Target, a bacterial PIN domain-containing protein: MAIIIDTNCIANVFSKKSDNHENFEPVLNWILHGKGLMIYGGTKYKQELSKTSKYLPIIRLLKEVGKAVEGCKEDIDKYQKKIEDLRDNKDFDDPHLPAIAIVTRCKLVCSEDTRSIAYVQNGKYYPKGFSTPVYYTSIKNKNLLTDKYIDNSLKPLCKLNKSMSETVSKLLK

Starting minibinder: NPPDELDVLFQLDALLMPYGGSPDAQLERAAEEPEFRAFAEQYLRDPRLARVAREFLELAREDYERERQ

In silico complex, binder last:
Amino acid sequence: MAIIIDTNCIANVFSKKSDNHENFEPVLNWILHGKGLMIYGGTKYKQELSKTSKYLPIIRLLKEVGKAVEGCKEDIDKYQKKIEDLRDNKDFDDPHLPAIAIVTRCKLVCSEDTRSIAYVQNGKYYPKGFSTPVYYTSIKNKNLLTDKYIDNSLKPLCKLNKSMSETVSKLLK
Amino acid sequence: NPPDELDVLFQLDALLMPYGGSPDAQLERAAEEPEFRAFAEQYLRDPRLARVAREFLELAREDYERERQ
Repeated sequence: MAIIIDTNCIANVFSKKSDNHENFEPVLNWILHGKGLMIYGGTKYKQELSKTSKYLPIIRLLKEVGKAVEGCKEDIDKYQKKIEDLRDNKDFDDPHLPAIAIVTRCKLVCSEDTRSIAYVQNGKYYPKGFSTPVYYTSIKNKNLLTDKYIDNSLKPLCKLNKSMSETVSKLLK
Repeated sequence: NPPDELDVLFQLDALLMPYGGSPDAQLERAAEEPEFRAFAEQYLRDPRLARVAREFLELAREDYERERQ
């Protein structure tokens, strides 16, 4: 299974110094040592990610080795616009998350901000027959981090060799 | 067609990564290379991208000093 990491949760996943890292370390380990993939894309997500200068080198290396996968920007932006037109509450500030999930068929969102869950899980934003994403919010959800359900379109990119794993691990220190 | 800020910062990081030390030491060494000069000419003439690059480097400097403690 691939995962969309909400940009406000990047530090919790990637920094051992974050107070909440213990809850999100399983996500990091699944990406580095399992078959987990980070999914990203779209104008809004990429602009938010560009402001995470501390973690940008780590994410660049994950992209280079195939562990961070960019969804189609044009399709994500189109779906985001559709969702924005449907929303009736401007407090929903994350229309890009369901757009990324729809375009990439990613069913898992990682976030500590539980206030967004009800908005992102609203079925009206999704195509008929499309399951809304589930949330990883703490270590209690670690059973969602499985290698069994990785989408076949992502399968060639799941493997991280020893040399690349060592390089990424150095940056995480 | 215009480059995303993130993709420009990815290229900047890739150009600095081969060099050790502080972000300023990396920049000083990288700036002598034609690849960096081409990058700067292509992207950093745009004031918005130049500001984004400076902000990235400022935050990277702060992170470097913090991690040395």

All structures, gains and losses described here are computed estimates, not measurements.

## Variant 1: A60L

Problem: I'm planning to introduce A60L in binder helix 4, where the alanine has no steady contact with the target. What happens to predicted binding?

Solution: It decreases sharply, and no reliable bound arrangement emerges. Leucine may be too bulky for its present surroundings, though the contacts do not establish this.

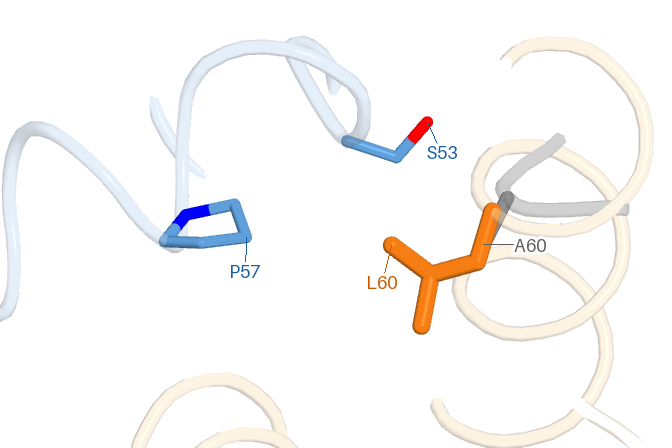
A60L is overlaid on the earlier pose, with the old side chain gray, the new one orange and target S53 and P57 blue. These views use one predicted model apiece and draw its polar contacts as dashes; a bond that most other predictions lack is treated as absent in the text.

## Variant 2: D13N

Problem: D13 in binder helix 1 rests against target P57 and R60, forming a salt bridge with the arginine. Would D13N be a step backward?

Solution: Yes, predicted binding worsens greatly, and the binder's placement becomes uncertain. Asparagine is similar in size but neutral, which suggests that the negative charge matters.

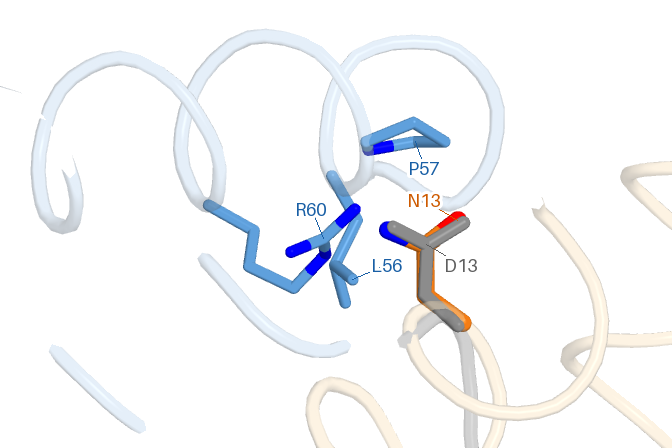
D13N is overlaid on the earlier pose beside target L56, P57 and R60.

## Variant 3: D63H

Problem: D63 in binder helix 4 lies against target K54. Would D63H likely compromise the modelled hold on the target?

Solution: Yes, severely, leaving no well-defined complex. A larger, mostly neutral ring probably suits the positive lysine less well than aspartate does.

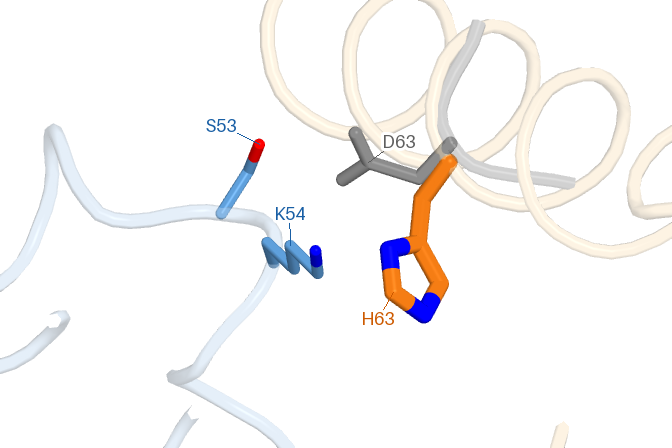
D63H is overlaid on the earlier pose near target S53 and K54.

## Variant 4: L49Y

Problem: L49 in binder helix 4 makes no consistent target contact. Assume L49Y is introduced. Is binding predicted to drop?

Solution: No, it is predicted to rise, and L49Y is carried forward. The tyrosine makes no consistent contact either, so any benefit is presumably indirect, perhaps through the binder's own fold.

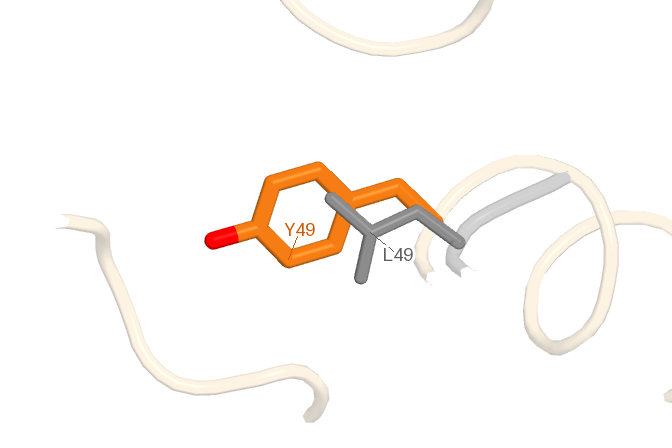
L49Y is shown with no target residue close enough to draw.

## Variant 5: D4W

Problem: D4, in a binder loop, forms salt bridges with target K46 and K73, close to the target's like-charged E70. Does D4W enhance predicted binding?

Solution: No, it greatly reduces it, and the binder has no dependable placement. Tryptophan removes any repulsion from the glutamate, but adding bulk and giving up both bridges probably costs much more.

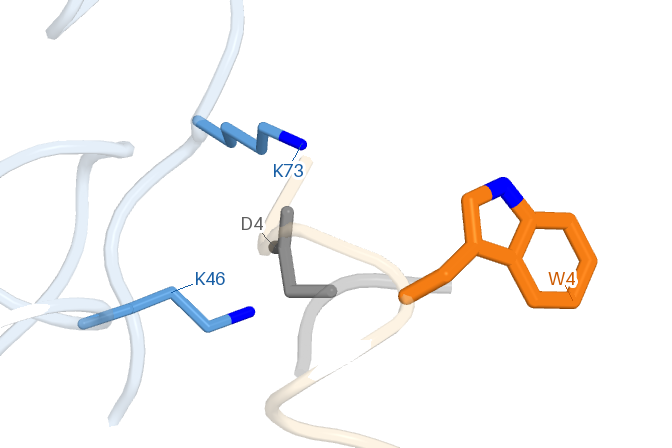
D4W is overlaid on the earlier pose beside target K46 and K73.

## Variant 6: L59V

Problem: L59 in binder helix 4 touches target S53. Can I order L59V without expecting to lose binding?

Solution: Yes, binding is predicted to improve, making L49Y/L59V the best design so far. Valine touches both S53 and K54 of the target. Binder L6 now reaches target Y40, and binder F56 reaches target P57. In exchange, binder L9 leaves target S50, binder E67 loses its bridges to target K17 and K54, and binder R66 approaches the like-charged K54. The shorter side chain may let the helices settle into a better overall fit.

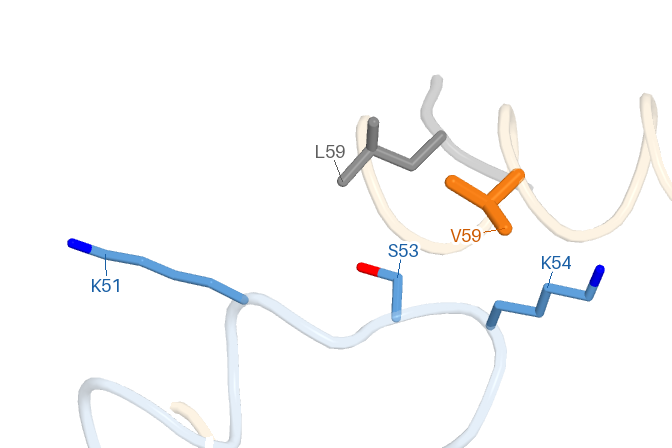
L59V is shown with target K51, S53 and K54.

## Variant 7: L6R

Problem: L6 in binder helix 1 nestles among target Y40, K46, L49, S50 and L56. I'm planning to introduce L6R. What happens to predicted binding?

Solution: It falls steeply, with no convincing complex. Arginine likely disrupts nonpolar packing while bringing a positive charge close to target K46.

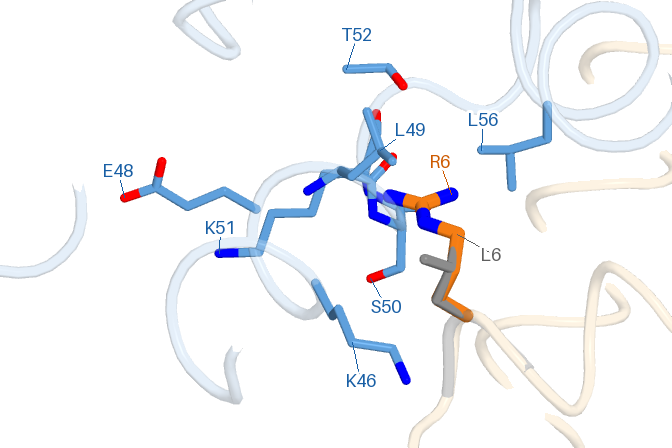
L6R is overlaid on the earlier pose among target residues including K46, L49, S50 and L56.

## Variant 8: D4Q

Problem: Binder D4 still pairs with target K46 and K73. Would D4Q be a step backward?

Solution: Yes, computed binding worsens greatly, and the bound arrangement is uncertain. Glutamine can form hydrogen bonds but not salt bridges. Together with D4W, this points to a need for negative charge here.

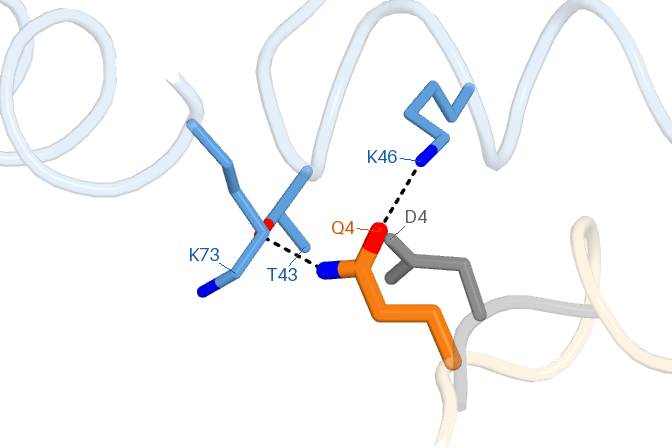
D4Q is shown with target T43, K46 and K73.

## Variant 9: L6N

Problem: The target neighbours of binder L6 include Y40, L49 and L56. Would L6N likely compromise the modelled hold?

Solution: Yes, badly, and the binder cannot be placed reliably. Since a small polar residue fares poorly, as does a long charged one, this site probably needs leucine's hydrophobic bulk.

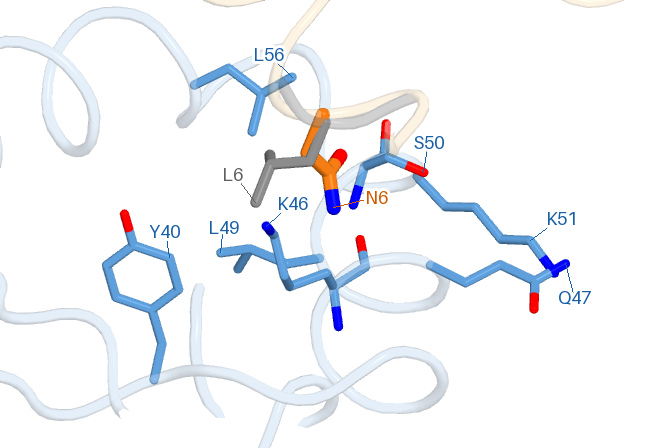
L6N is overlaid on the earlier pose among target residues including Y40, L49 and L56.

## Variant 10: D13E

Problem: Binder D13 touches target P57 and pairs with target R60. Assume D13E is introduced. Is binding predicted to drop?

Solution: Yes, it is predicted to drop, although glutamate keeps both contacts and the salt bridge. Binder L9 and E67 regain target S50 and K17, respectively, while binder F56 loses target P57. The extra methylene may nudge the binder out of its preferred fit.

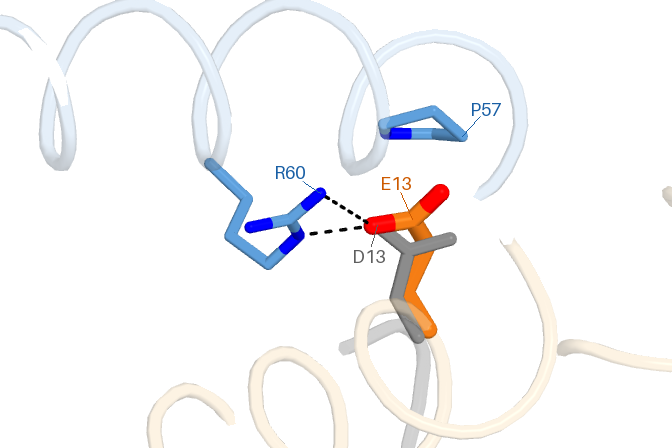
D13E is shown with target P57 and R60.

## Variant 11: D13F

Problem: The best design so far retains D13 and its bridge to target R60. Does D13F enhance predicted binding?

Solution: No, it reduces it sharply. Phenylalanine still lies against target P57 and R60, but the bridge disappears, as does the contact of binder A14 with R60. The three replacements suggest that charge matters most here, with length also counting.

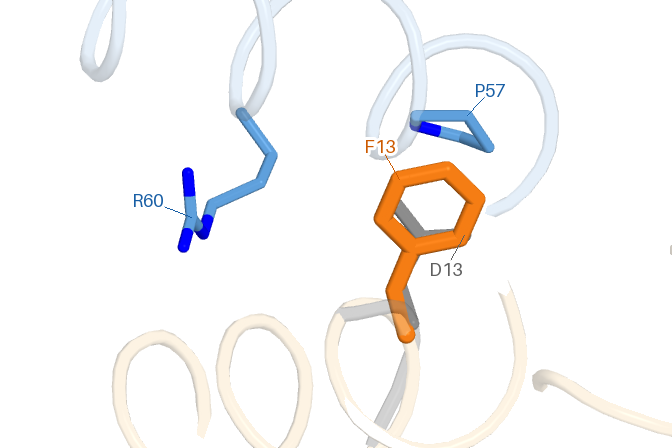
D13F is shown beside target P57 and R60.

## Variant 12: L9Y

Problem: L9 in binder helix 1 leans on target L56. Can I order L9Y without expecting to lose binding?

Solution: No, predicted binding drops a long way, and no clear bound arrangement remains. A rigid ring with a polar tip may not fit where the two leucines meet.

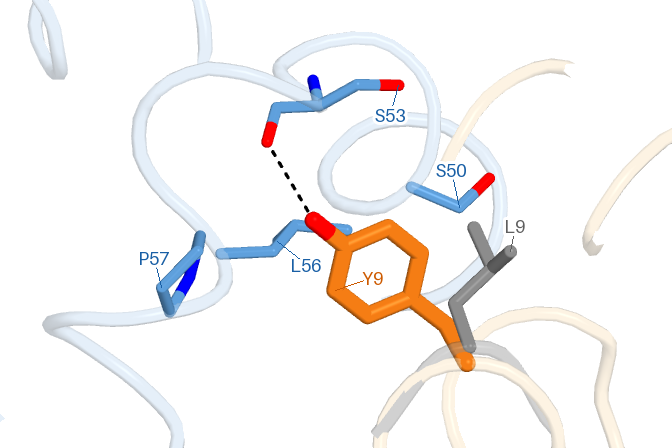
L9Y is shown with target S50, S53, L56 and P57.

## Variant 13: A60L

Problem: Binder A60 still has no steady target contact. I'm planning to introduce A60L, this time into L49Y/L59V. What happens to predicted binding?

Solution: It increases, and the replacement is kept. Leucine only grazes target S53, K54 and P57, but binder D63 gains a salt bridge with target K54, and binder E67 recovers one with target K17. The same replacement fares very poorly in the starting design, so context matters. The smaller neighbour V59 may make room, although its role cannot be separated from that of Y49.

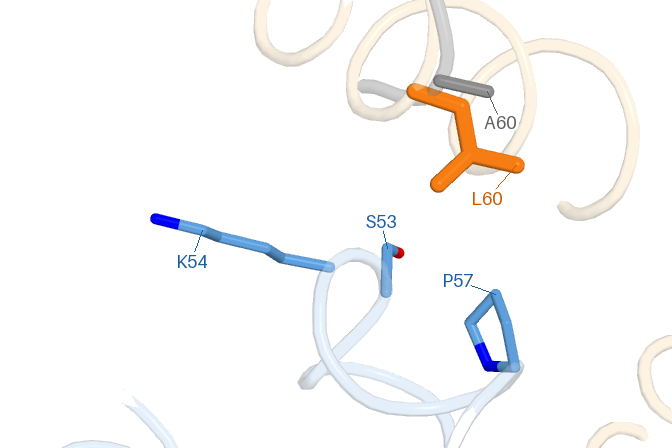
A60L is shown with target S53, K54 and P57.

## Variant 14: F10Y

Problem: F10 in binder helix 1 sits against target L56, I59, R60 and K63. Would F10Y be a step backward?

Solution: Yes, modelled binding worsens greatly, with no trustworthy placement. Tyrosine adds only a hydroxyl, which may crowd this patch or be buried without a hydrogen-bond partner.

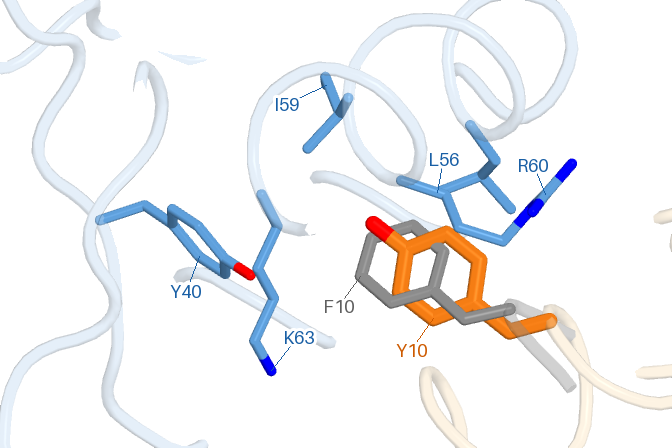
F10Y is shown with target Y40, L56, I59, R60 and K63.

## Variant 15: V59Q

Problem: Binder V59 contacts target S53 and K54. Would V59Q likely compromise the modelled hold?

Solution: Yes, by a wide margin. Glutamine touches only target S53, and binder D63 loses its bridge to target K54. As valine also outperforms leucine, a compact nonpolar side chain seems to fit best.

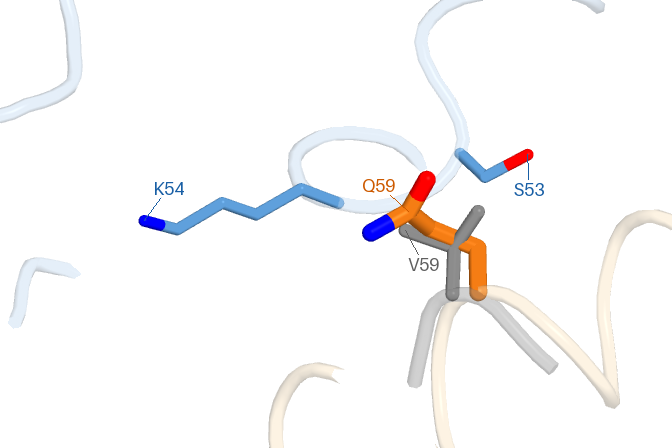
V59Q is shown with target S53 and K54.

## Variant 16: D7K

Problem: D7 in binder helix 1 forms a salt bridge with target K46 but lies near the target's negative E70. Assume D7K is introduced. Is binding predicted to drop?

Solution: Yes, a large drop is predicted, and the complex is poorly defined. Lysine could attract the glutamate, but turning the K46 bridge into a repulsion probably outweighs that.

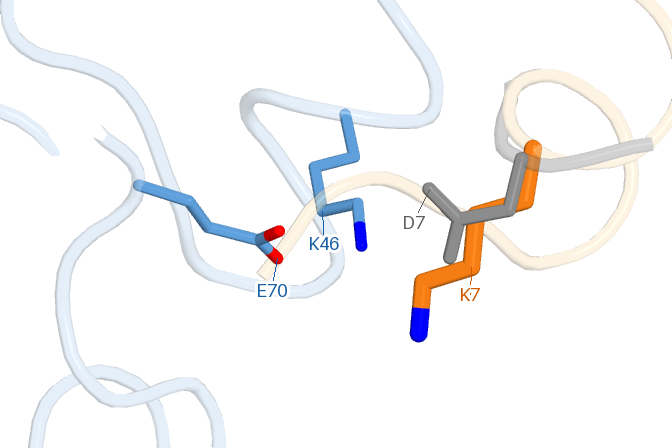
D7K is overlaid on the earlier pose near target K46 and E70.

## What this target wants

The best design overall is L49Y/L59V/A60L, with a confidently modelled interface and far better predicted binding than the start: NPPDELDVLFQLDALLMPYGGSPDAQLERAAEEPEFRAFAEQYLRDPRYARVAREFLEVLREDYERERQ

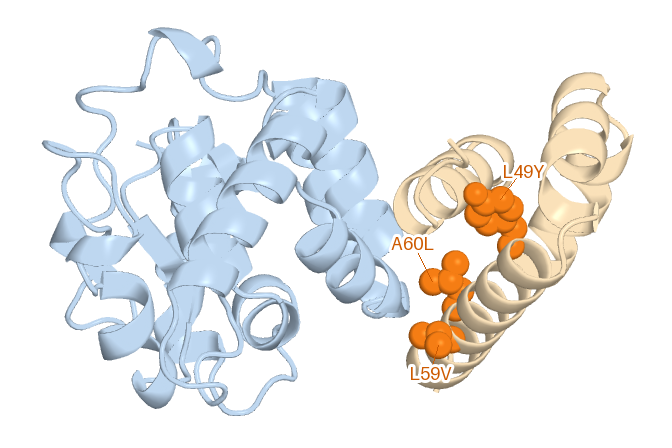
The final complex shows the target in pale blue and the binder in pale orange, with the L49Y/L59V/A60L side chains as orange spheres.

The predictions favor a hydrophobic centre bordered by acidic residues. Binder L6, L9 and F10 gather around target L56, joined by F56, which no variant tests. Binder D4 and D7 pair with target K46, D4 also with K73, and D13 with R60, where aspartate beats glutamate.

On binder helix 4, they favor compact V59 against target S53 and K54, and acidic D63 beside that lysine. Tyrosine at binder position 49 appears to help indirectly, while leucine at 60 helps only in the design already carrying L49Y/L59V.

They argue against neutralizing or reversing the tested aspartates, putting polar residues at binder positions 6 or 59, and using tyrosine at 9 or 10.